Minibinder design against a Sphingomonas DUF600 family protein

Target, a DUF600 family protein from Sphingomonas: MVTDGSAPDAALHALCQAIVGDIVYATRDWELIVLVFELEGRTRDFGYVFETGDRWEAETPENWDVLSLAKAFRASTAQPGAPGWKKCLLRIERASGAVQVDFDHSGEKWQPDYADPAAFARRLRDWPR

Starting binder: QKIVVIEFKFKGGRSLRLVVFVDDDGNKPLLFLERTNDNDDDDDDDDELISLIYSLIRILFYQ

Predicted complex (target, then binder):
Amino acid sequence: MVTDGSAPDAALHALCQAIVGDIVYATRDWELIVLVFELEGRTRDFGYVFETGDRWEAETPENWDVLSLAKAFRASTAQPGAPGWKKCLLRIERASGAVQVDFDHSGEKWQPDYADPAAFARRLRDWPR
Amino acid sequence: QKIVVIEFKFKGGRSLRLVVFVDDDGNKPLLFLERTNDNDDDDDDDDELISLIYSLIRILFYQ
């Protein structure tokens, strides 16, 4: 069995390729994909897609392999003796190909806000580094 | 005007949760879509149903 010496980078690339190739995104003229993965215990995701003209929609990948790839990414980032992160925010920009990942160790970041969903979606889009 | 939560639960531990705002004009924007997988079982029997539900989501809530 051959281990991948660049495991976090390879796992992240595989995850992002599966996302952008998913039919729900591949059939859109998207500018930014935003996904939150919650991977402690039950595996969950939610997200938004942003298009031109400030349009956004609530959207996730349709292919469930994305959740398996997200778990593989989490496993690839494991550090001996350190607790793992509980959630991550993944942002993929179409024009640049840039990928940003932000981690949440407490589980308290990125709680959905149904009272002002546009503000919540933009808060994820504009999440500071 | 009200918030409506819709859940689709599939055999094998997969589910979809939708949150929809229904306004007085009958517009139903989708505010939130979440996937949950409680089970590690390979459940390919659901793939066609899930694809149909995603198509229905686009019909019901897109536009």

All structures were computed, and each outcome came from comparing predicted interfaces rather than from measurement.

1. With leucine in place of Arg14, methionine in place of Val19 and histidine in place of Leu33, the binder's predicted affinity dropped sharply. Originally, Arg14 and Val19 on its second strand touched target Trp64 and Tyr114 respectively, while Leu33 on its third strand lay against target Ala58, Glu59 and Thr60. The candidate could not be placed reliably, so the cause was unclear. The starting design remained the parent.

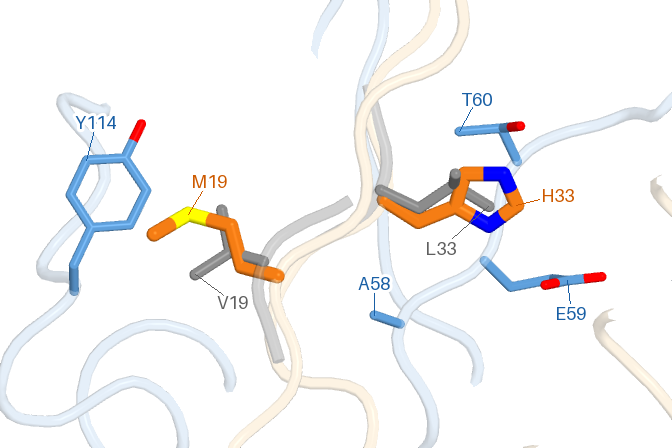
Histidine in place of Leu33 and methionine in place of Val19, with old side chains gray, new ones orange, and target Ala58, Glu59, Thr60 and Tyr114 blue. In every panel, a dashed line is a polar contact in that particular model; the discussion ignores those that don't recur across predictions.

2. Methionine in place of Arg17 and arginine in place of Phe32 weakened predicted binding. Position 17 lost only a glancing contact. On the third strand, Arg32 met target Phe46, Pro112 and Tyr114 as phenylalanine had, but a charged group probably suited those rings less well.

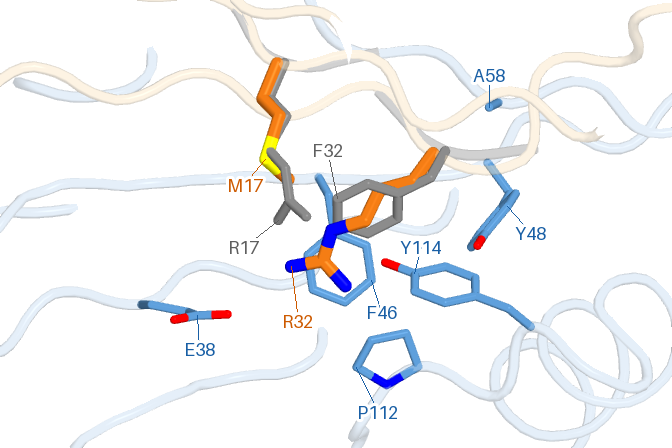
Arginine in place of Phe32 and methionine in place of Arg17, with target Phe46, Pro112 and Tyr114.

3. The candidate with isoleucine in place of Arg35 and serine in place of Asp38 was predicted to bind far worse. On the parent's third strand, Arg35 held target Asp45 through a backbone hydrogen bond and a salt bridge, and also bonded to the backbone of target Pro61 and Asn63. Asp38, in the following loop, paired with target Arg42. No dependable pose emerged, but neither replacement could have formed those salt bridges.

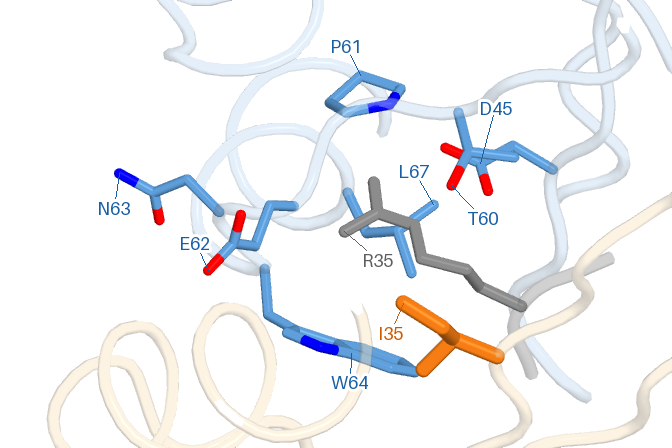
Isoleucine in place of Arg35, laid onto the parent's pose, with target Asp45, Pro61 and Asn63.

4. For threonine in place of Arg17 and glutamine in place of Arg35, the prediction was weaker binding than the parent's. Gln35 kept the bonds to the backbone of target Asp45 and Pro61, but lost the salt bridge and the contacts with target Asn63 and Leu67. Since Arg17 had hardly reached the target, the shorter, uncharged residue at 35 seemed the likelier cause.

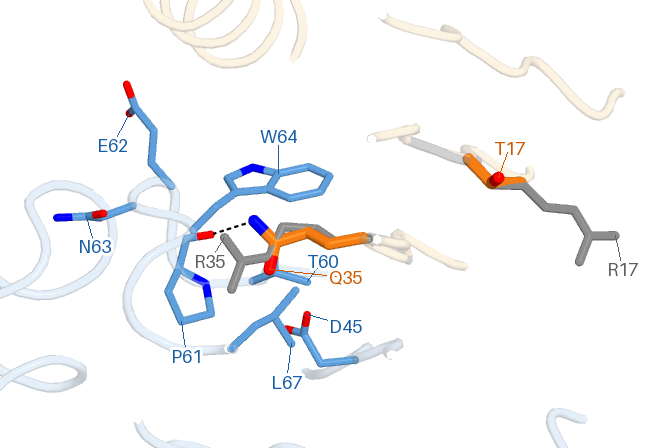
Glutamine in place of Arg35 and threonine in place of Arg17, with target Asp45, Pro61 and Leu67.

5. When the binder received alanine in place of Glu34 and glycine in place of Ile50, computed binding went down. Third-strand position 34 traded contact with target Phe46 for Arg44, and helix position 50 let go of target Trp64. Lost packing was a plausible cause, and glycine may also have loosened the helix.

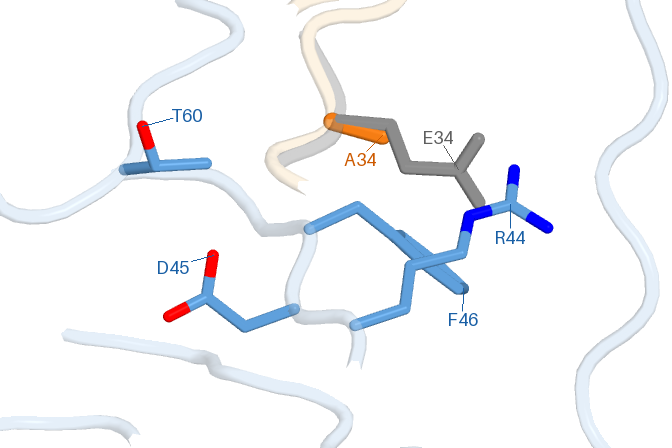
Alanine in place of Glu34, with target Arg44 and Phe46.

6. Modelling suggested that, with valine in place of Ser15 and tyrosine in place of Asp38, the binder roughly retained its affinity. Second-strand position 15 only grazed target Trp64 in either form. Tyr38 still rested against target Arg42 without the salt bridge, suggesting that this charge pair was dispensable. Neither change was kept.

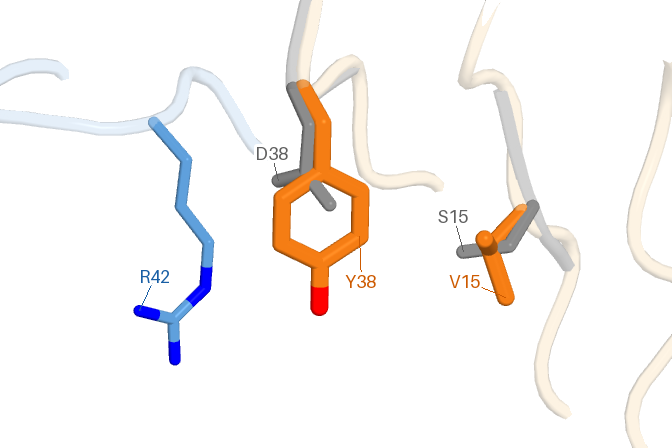
Tyrosine in place of Asp38 and valine in place of Ser15, with target Arg42.

7. Given lysine in place of Arg14 and leucine in place of Asn37, predicted binding rose. Both positions still touched target Trp64, and Leu37, ending the third strand, kept the backbone hydrogen bond to target Thr43. Nonpolar leucine may have suited the tryptophan ring better, though neither change was tried alone. Binder Asp40 lost its salt bridge to target Lys71. This candidate became the parent.

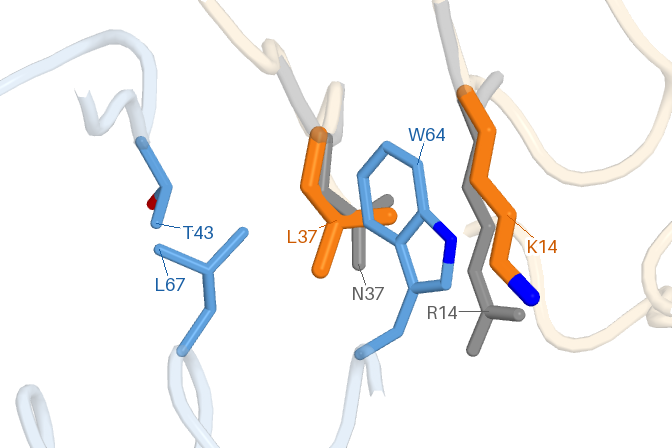
Leucine in place of Asn37 and lysine in place of Arg14, with target Thr43, Trp64 and Leu67.

8. Valine in place of Leu30, arginine in place of Glu34 and aspartate in place of Ser51 weakened modelled binding. The shorter Val30, on the third strand, scarcely reached target Ala58. Arg34 gained a salt bridge to target Glu38 but sat beside target Arg44, while Asp51 in the helix replaced a hydrogen bond to target Glu62 with a nearby negative charge. Repulsion at either site could have contributed.

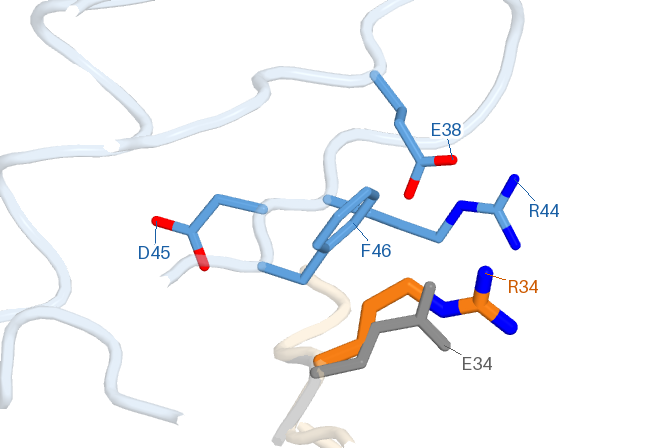
Arginine in place of Glu34, with target Glu38, Arg44 and Phe46.

9. The candidate with methionine in place of Val19, tyrosine in place of Leu37 and lysine in place of Tyr62 was expected to bind worse. Positions 19 and 37 kept their partners. Near the binder's C-terminus, Lys62 left target Glu57 and formed a salt bridge with target Glu59, but also approached target Arg28, whose positive charge may have offset that gain.

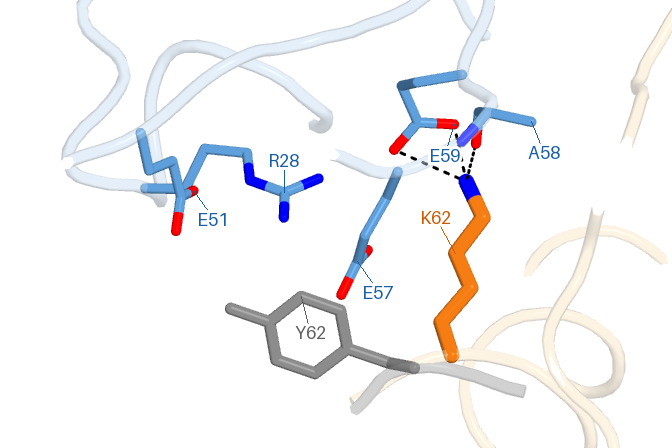
Lysine in place of Tyr62, with target Arg28, Glu57 and Glu59.

10. For tryptophan in place of both Leu16 and Glu34, the prediction was much weaker binding. Second-strand Trp16 stayed against target Trp64. Trp34 spread beyond target Phe46 to Glu38, Arg44 and Pro112, while binder Phe32 left target Phe46 for other neighbours. The bulky ring may have disturbed the existing fit despite adding contacts.

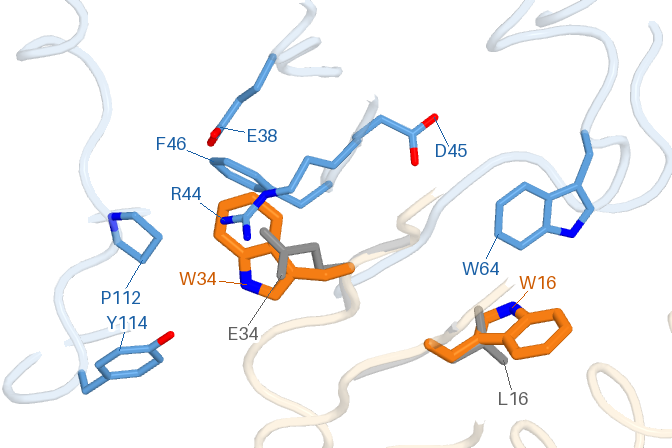
Tryptophan in place of Glu34 and Leu16, with target Arg44, Phe46, Trp64 and Pro112.

11. When the binder took isoleucine in place of Leu31 and phenylalanine in place of both Leu33 and Tyr54, predicted binding stayed about level. Third-strand Ile31 kept the backbone hydrogen bond to target Tyr48, and Phe33 still touched target Thr60. In the helix, Phe54 lost the hydrogen bonds to target Thr60 and Pro61 but preserved the ring's packing, which perhaps mattered more. The parent was retained.

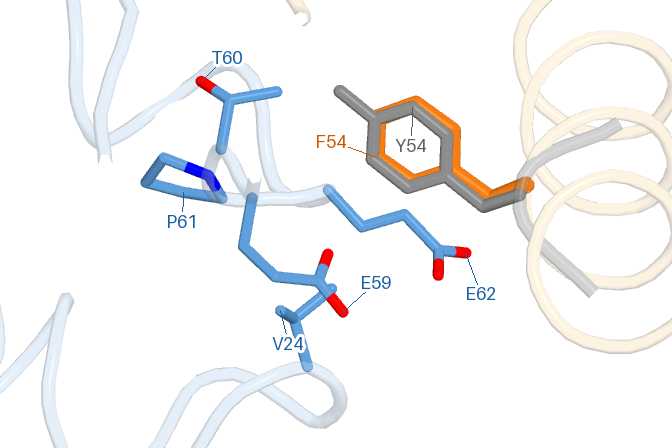
Phenylalanine in place of Tyr54, with target Val24, Thr60, Pro61 and Glu62.

12. Modelling suggested that, with histidine in place of Phe32, glutamine in place of Glu34 and histidine in place of Arg58, the binder gained affinity. His32 kept a ring against target Phe46 and Pro112 and added a hydrogen bond to target Tyr48. His58, in the helix, settled against target Val24 and bonded to target Glu59, while Gln34 only skimmed the surface. Elsewhere, binder Phe21 reached target Tyr114 and Pro117, and binder Lys28 paired with target Glu57, although binder Leu16, Leu30 and Leu31 lost contacts. The new bonds plausibly helped, but no single change could be credited. All three were carried into the new parent.

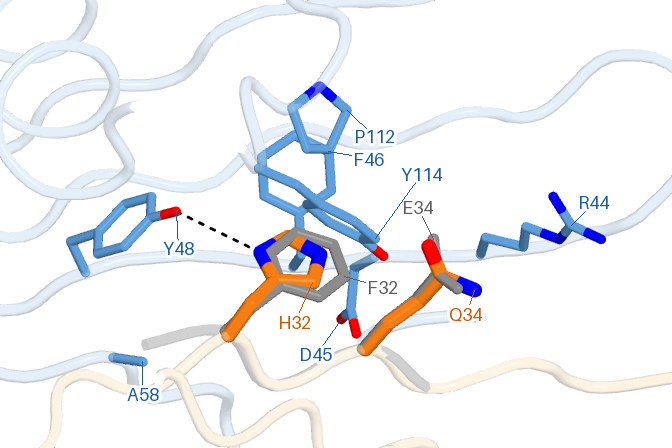
Histidine in place of Phe32 and glutamine in place of Glu34, with target Phe46, Tyr48 and Pro112.

13. Given glutamate in place of Asp38, asparagine in place of Asp43 and phenylalanine in place of Tyr54, predicted binding dropped. Binder Glu38 kept the salt bridge to target Arg42, and loop position 43 made no lasting contact either way. Phe54 lost its hydrogen bonds and its hold on target Val24, and binder Phe21 and Lys28 lost their new contacts. Any of these losses may have contributed.

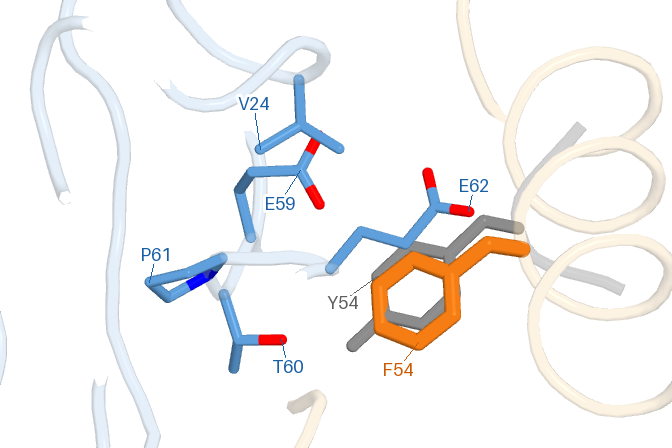
Phenylalanine in place of Tyr54, with target Val24, Thr60 and Pro61.

14. Phenylalanine in place of Leu33 and glutamate in place of Asp38 weakened computed binding. Both positions kept their partners and added packing, against target Ala58 and Arg42 respectively, so local contacts did not explain the result. Binder Phe21 and Lys28 again lost their partners, possibly reflecting a small shift in how the binder sat.

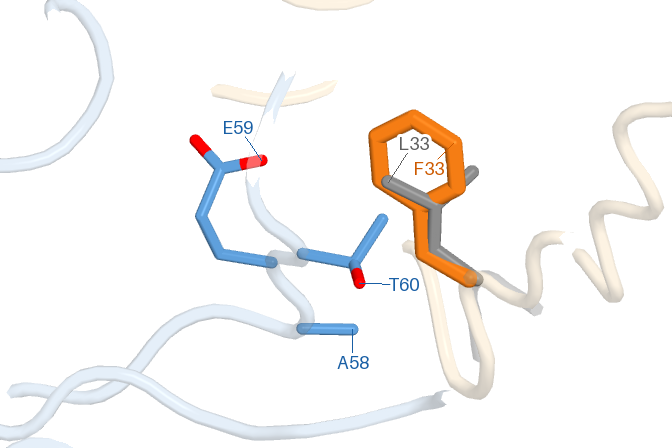
Phenylalanine in place of Leu33, with target Ala58, Glu59 and Thr60.

15. The candidate with glycine in place of Lys28 and histidine in place of Gln34 was predicted to bind far worse. Glycine removed the loop's salt bridge to target Glu57. His34 formed hydrogen bonds to target Glu38 and Arg44, but binder Arg17 came near that same arginine and binder Phe21 lost its packing. These costs apparently outweighed the added bonds.

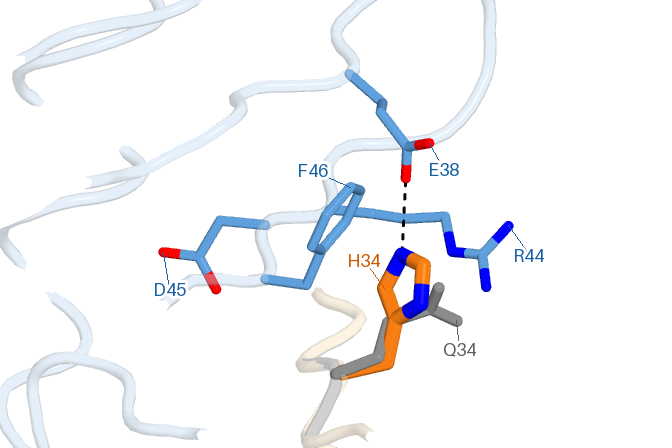
Histidine in place of Gln34, with target Glu38, Arg44 and Phe46.

16. For lysine in place of Pro29, glutamate in place of binder Asp45 and phenylalanine in place of Tyr54, the prediction was essentially unchanged binding. Loop position 45 stayed clear of the target. Lys29, in another loop, newly engaged target Trp56 and took over the salt bridge to target Glu57 from binder Lys28. That may have balanced the contacts lost at binder positions 54 and 21. The changes were not kept.

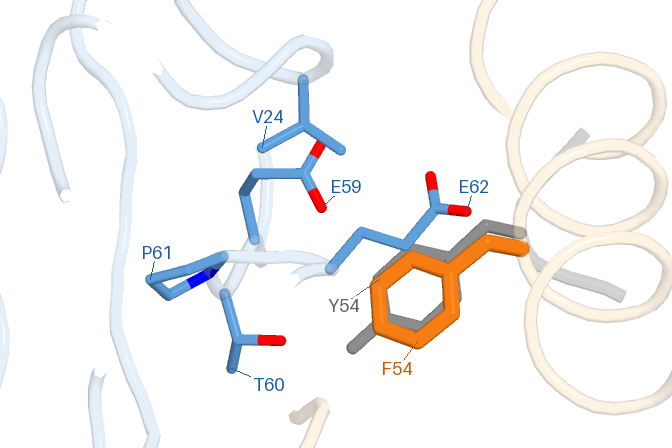
Phenylalanine in place of Tyr54, with target Thr60, Pro61 and Glu62.

17. When the binder carried glutamate in place of Asp38 and phenylalanine in place of Tyr54, modelled binding went down. Contacts shifted as in candidate 13, showing that the change at position 43 was not needed for the decline. Every candidate with glutamate at 38 fared worse despite keeping the salt bridge, which cast suspicion on the longer acid without isolating it.

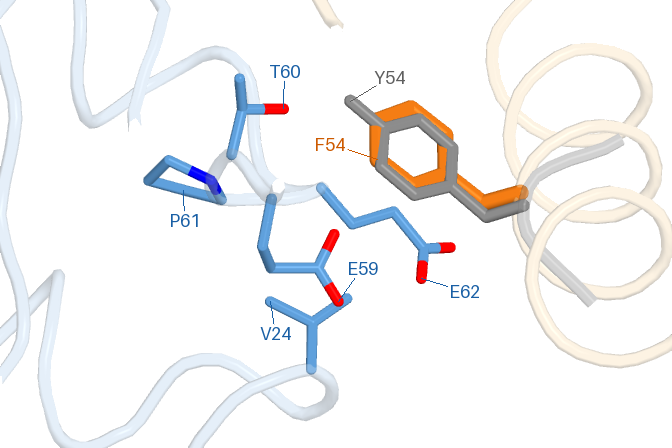
Phenylalanine in place of Tyr54, with target Val24, Pro61 and Glu62.

18. Modelling suggested that, with phenylalanine in place of both Leu33 and Tyr54 and lysine in place of Ser51, the binder lost affinity. Both rings made packing contacts, but Phe54 lacked tyrosine's hydrogen bonds. Lys51 lay against target Glu62 without forming a salt bridge to replace serine's hydrogen bond. Those missing bonds, or the lost contacts of binder Phe21 and Lys28, may have been responsible.

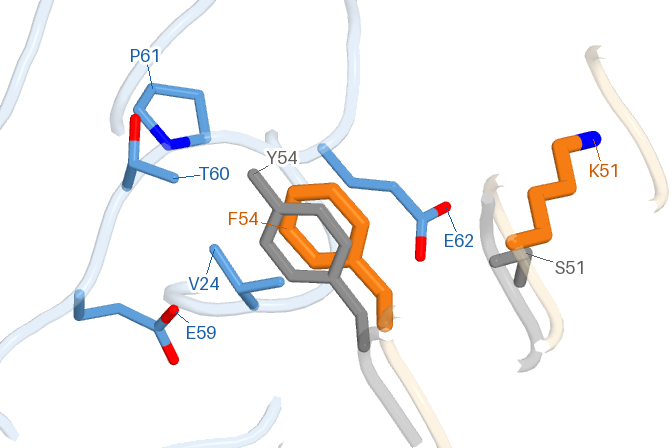
Phenylalanine in place of Tyr54 and lysine in place of Ser51, with target Thr60, Pro61 and Glu62.

19. Given methionine in place of Arg17, leucine in place of Tyr54 and glutamine in place of Tyr62, predicted binding fell. Position 17 remained peripheral. Leu54 kept only the contact with target Glu62, and Gln62 lost hold of target Glu57 and Ala58. Removing both tyrosines probably cost useful packing as well as hydrogen bonds.

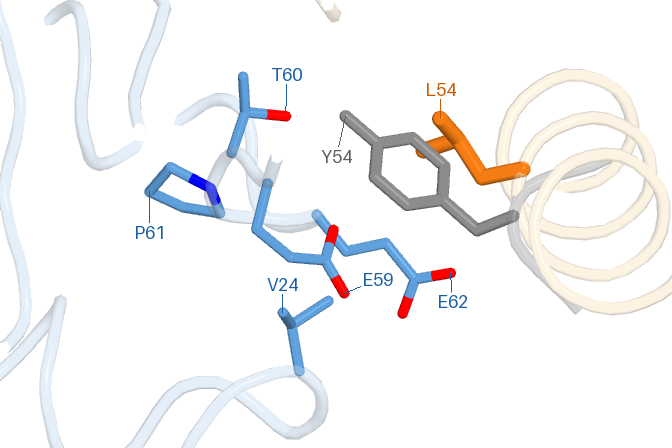
Leucine in place of Tyr54, with target Val24, Thr60, Pro61 and Glu62.

Candidate 12 was the best overall and was predicted to bind far better than the starting design, from which it differed by Lys14, His32, Gln34, Leu37 and His58.

Final binder: QKIVVIEFKFKGGKSLRLVVFVDDDGNKPLLHLQRTLDNDDDDDDDDELISLIYSLIHILFYQ

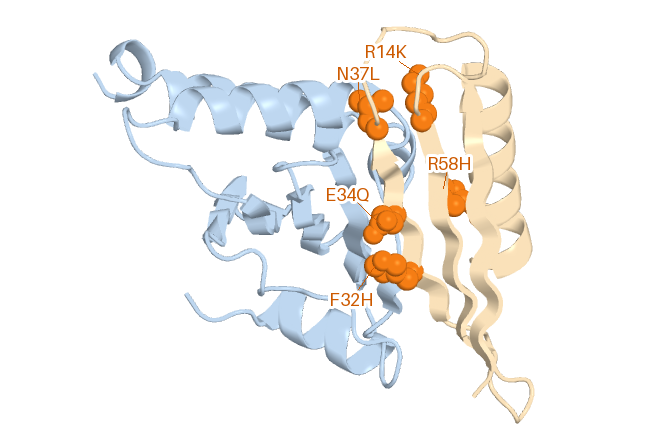
The final complex, with the target pale blue, the binder pale orange and side chains that differ from the start as orange spheres.

The predictions favored a binder whose third strand paired with the backbone of target Thr43 and Asp45. On that strand they favored arginine at 35 to reach target Asp45 and the nearby loop, leucine at 37 against target Trp64 and Leu67, a ring at 32 able to bond to target Tyr48, and a lightly engaged glutamine at 34. In the binder's helix, they favored nonpolar Ile50 against target Trp64, small polar Ser51 beside target Glu62, and rings at 54 and 58 against target Val24. Binder Lys14, Phe21, Lys28, Asp38 and Tyr62 supported the edges.

Because changes always came in groups, these preferences remained inferences. The predictions argued against replacing binder Arg35, putting a charge at 32 or 51, placing arginine or a ring at 34, lengthening Asp38 to glutamate, or removing the rings at 54 and 62. Extra contacts at a changed position were not in themselves a sign of better predicted binding.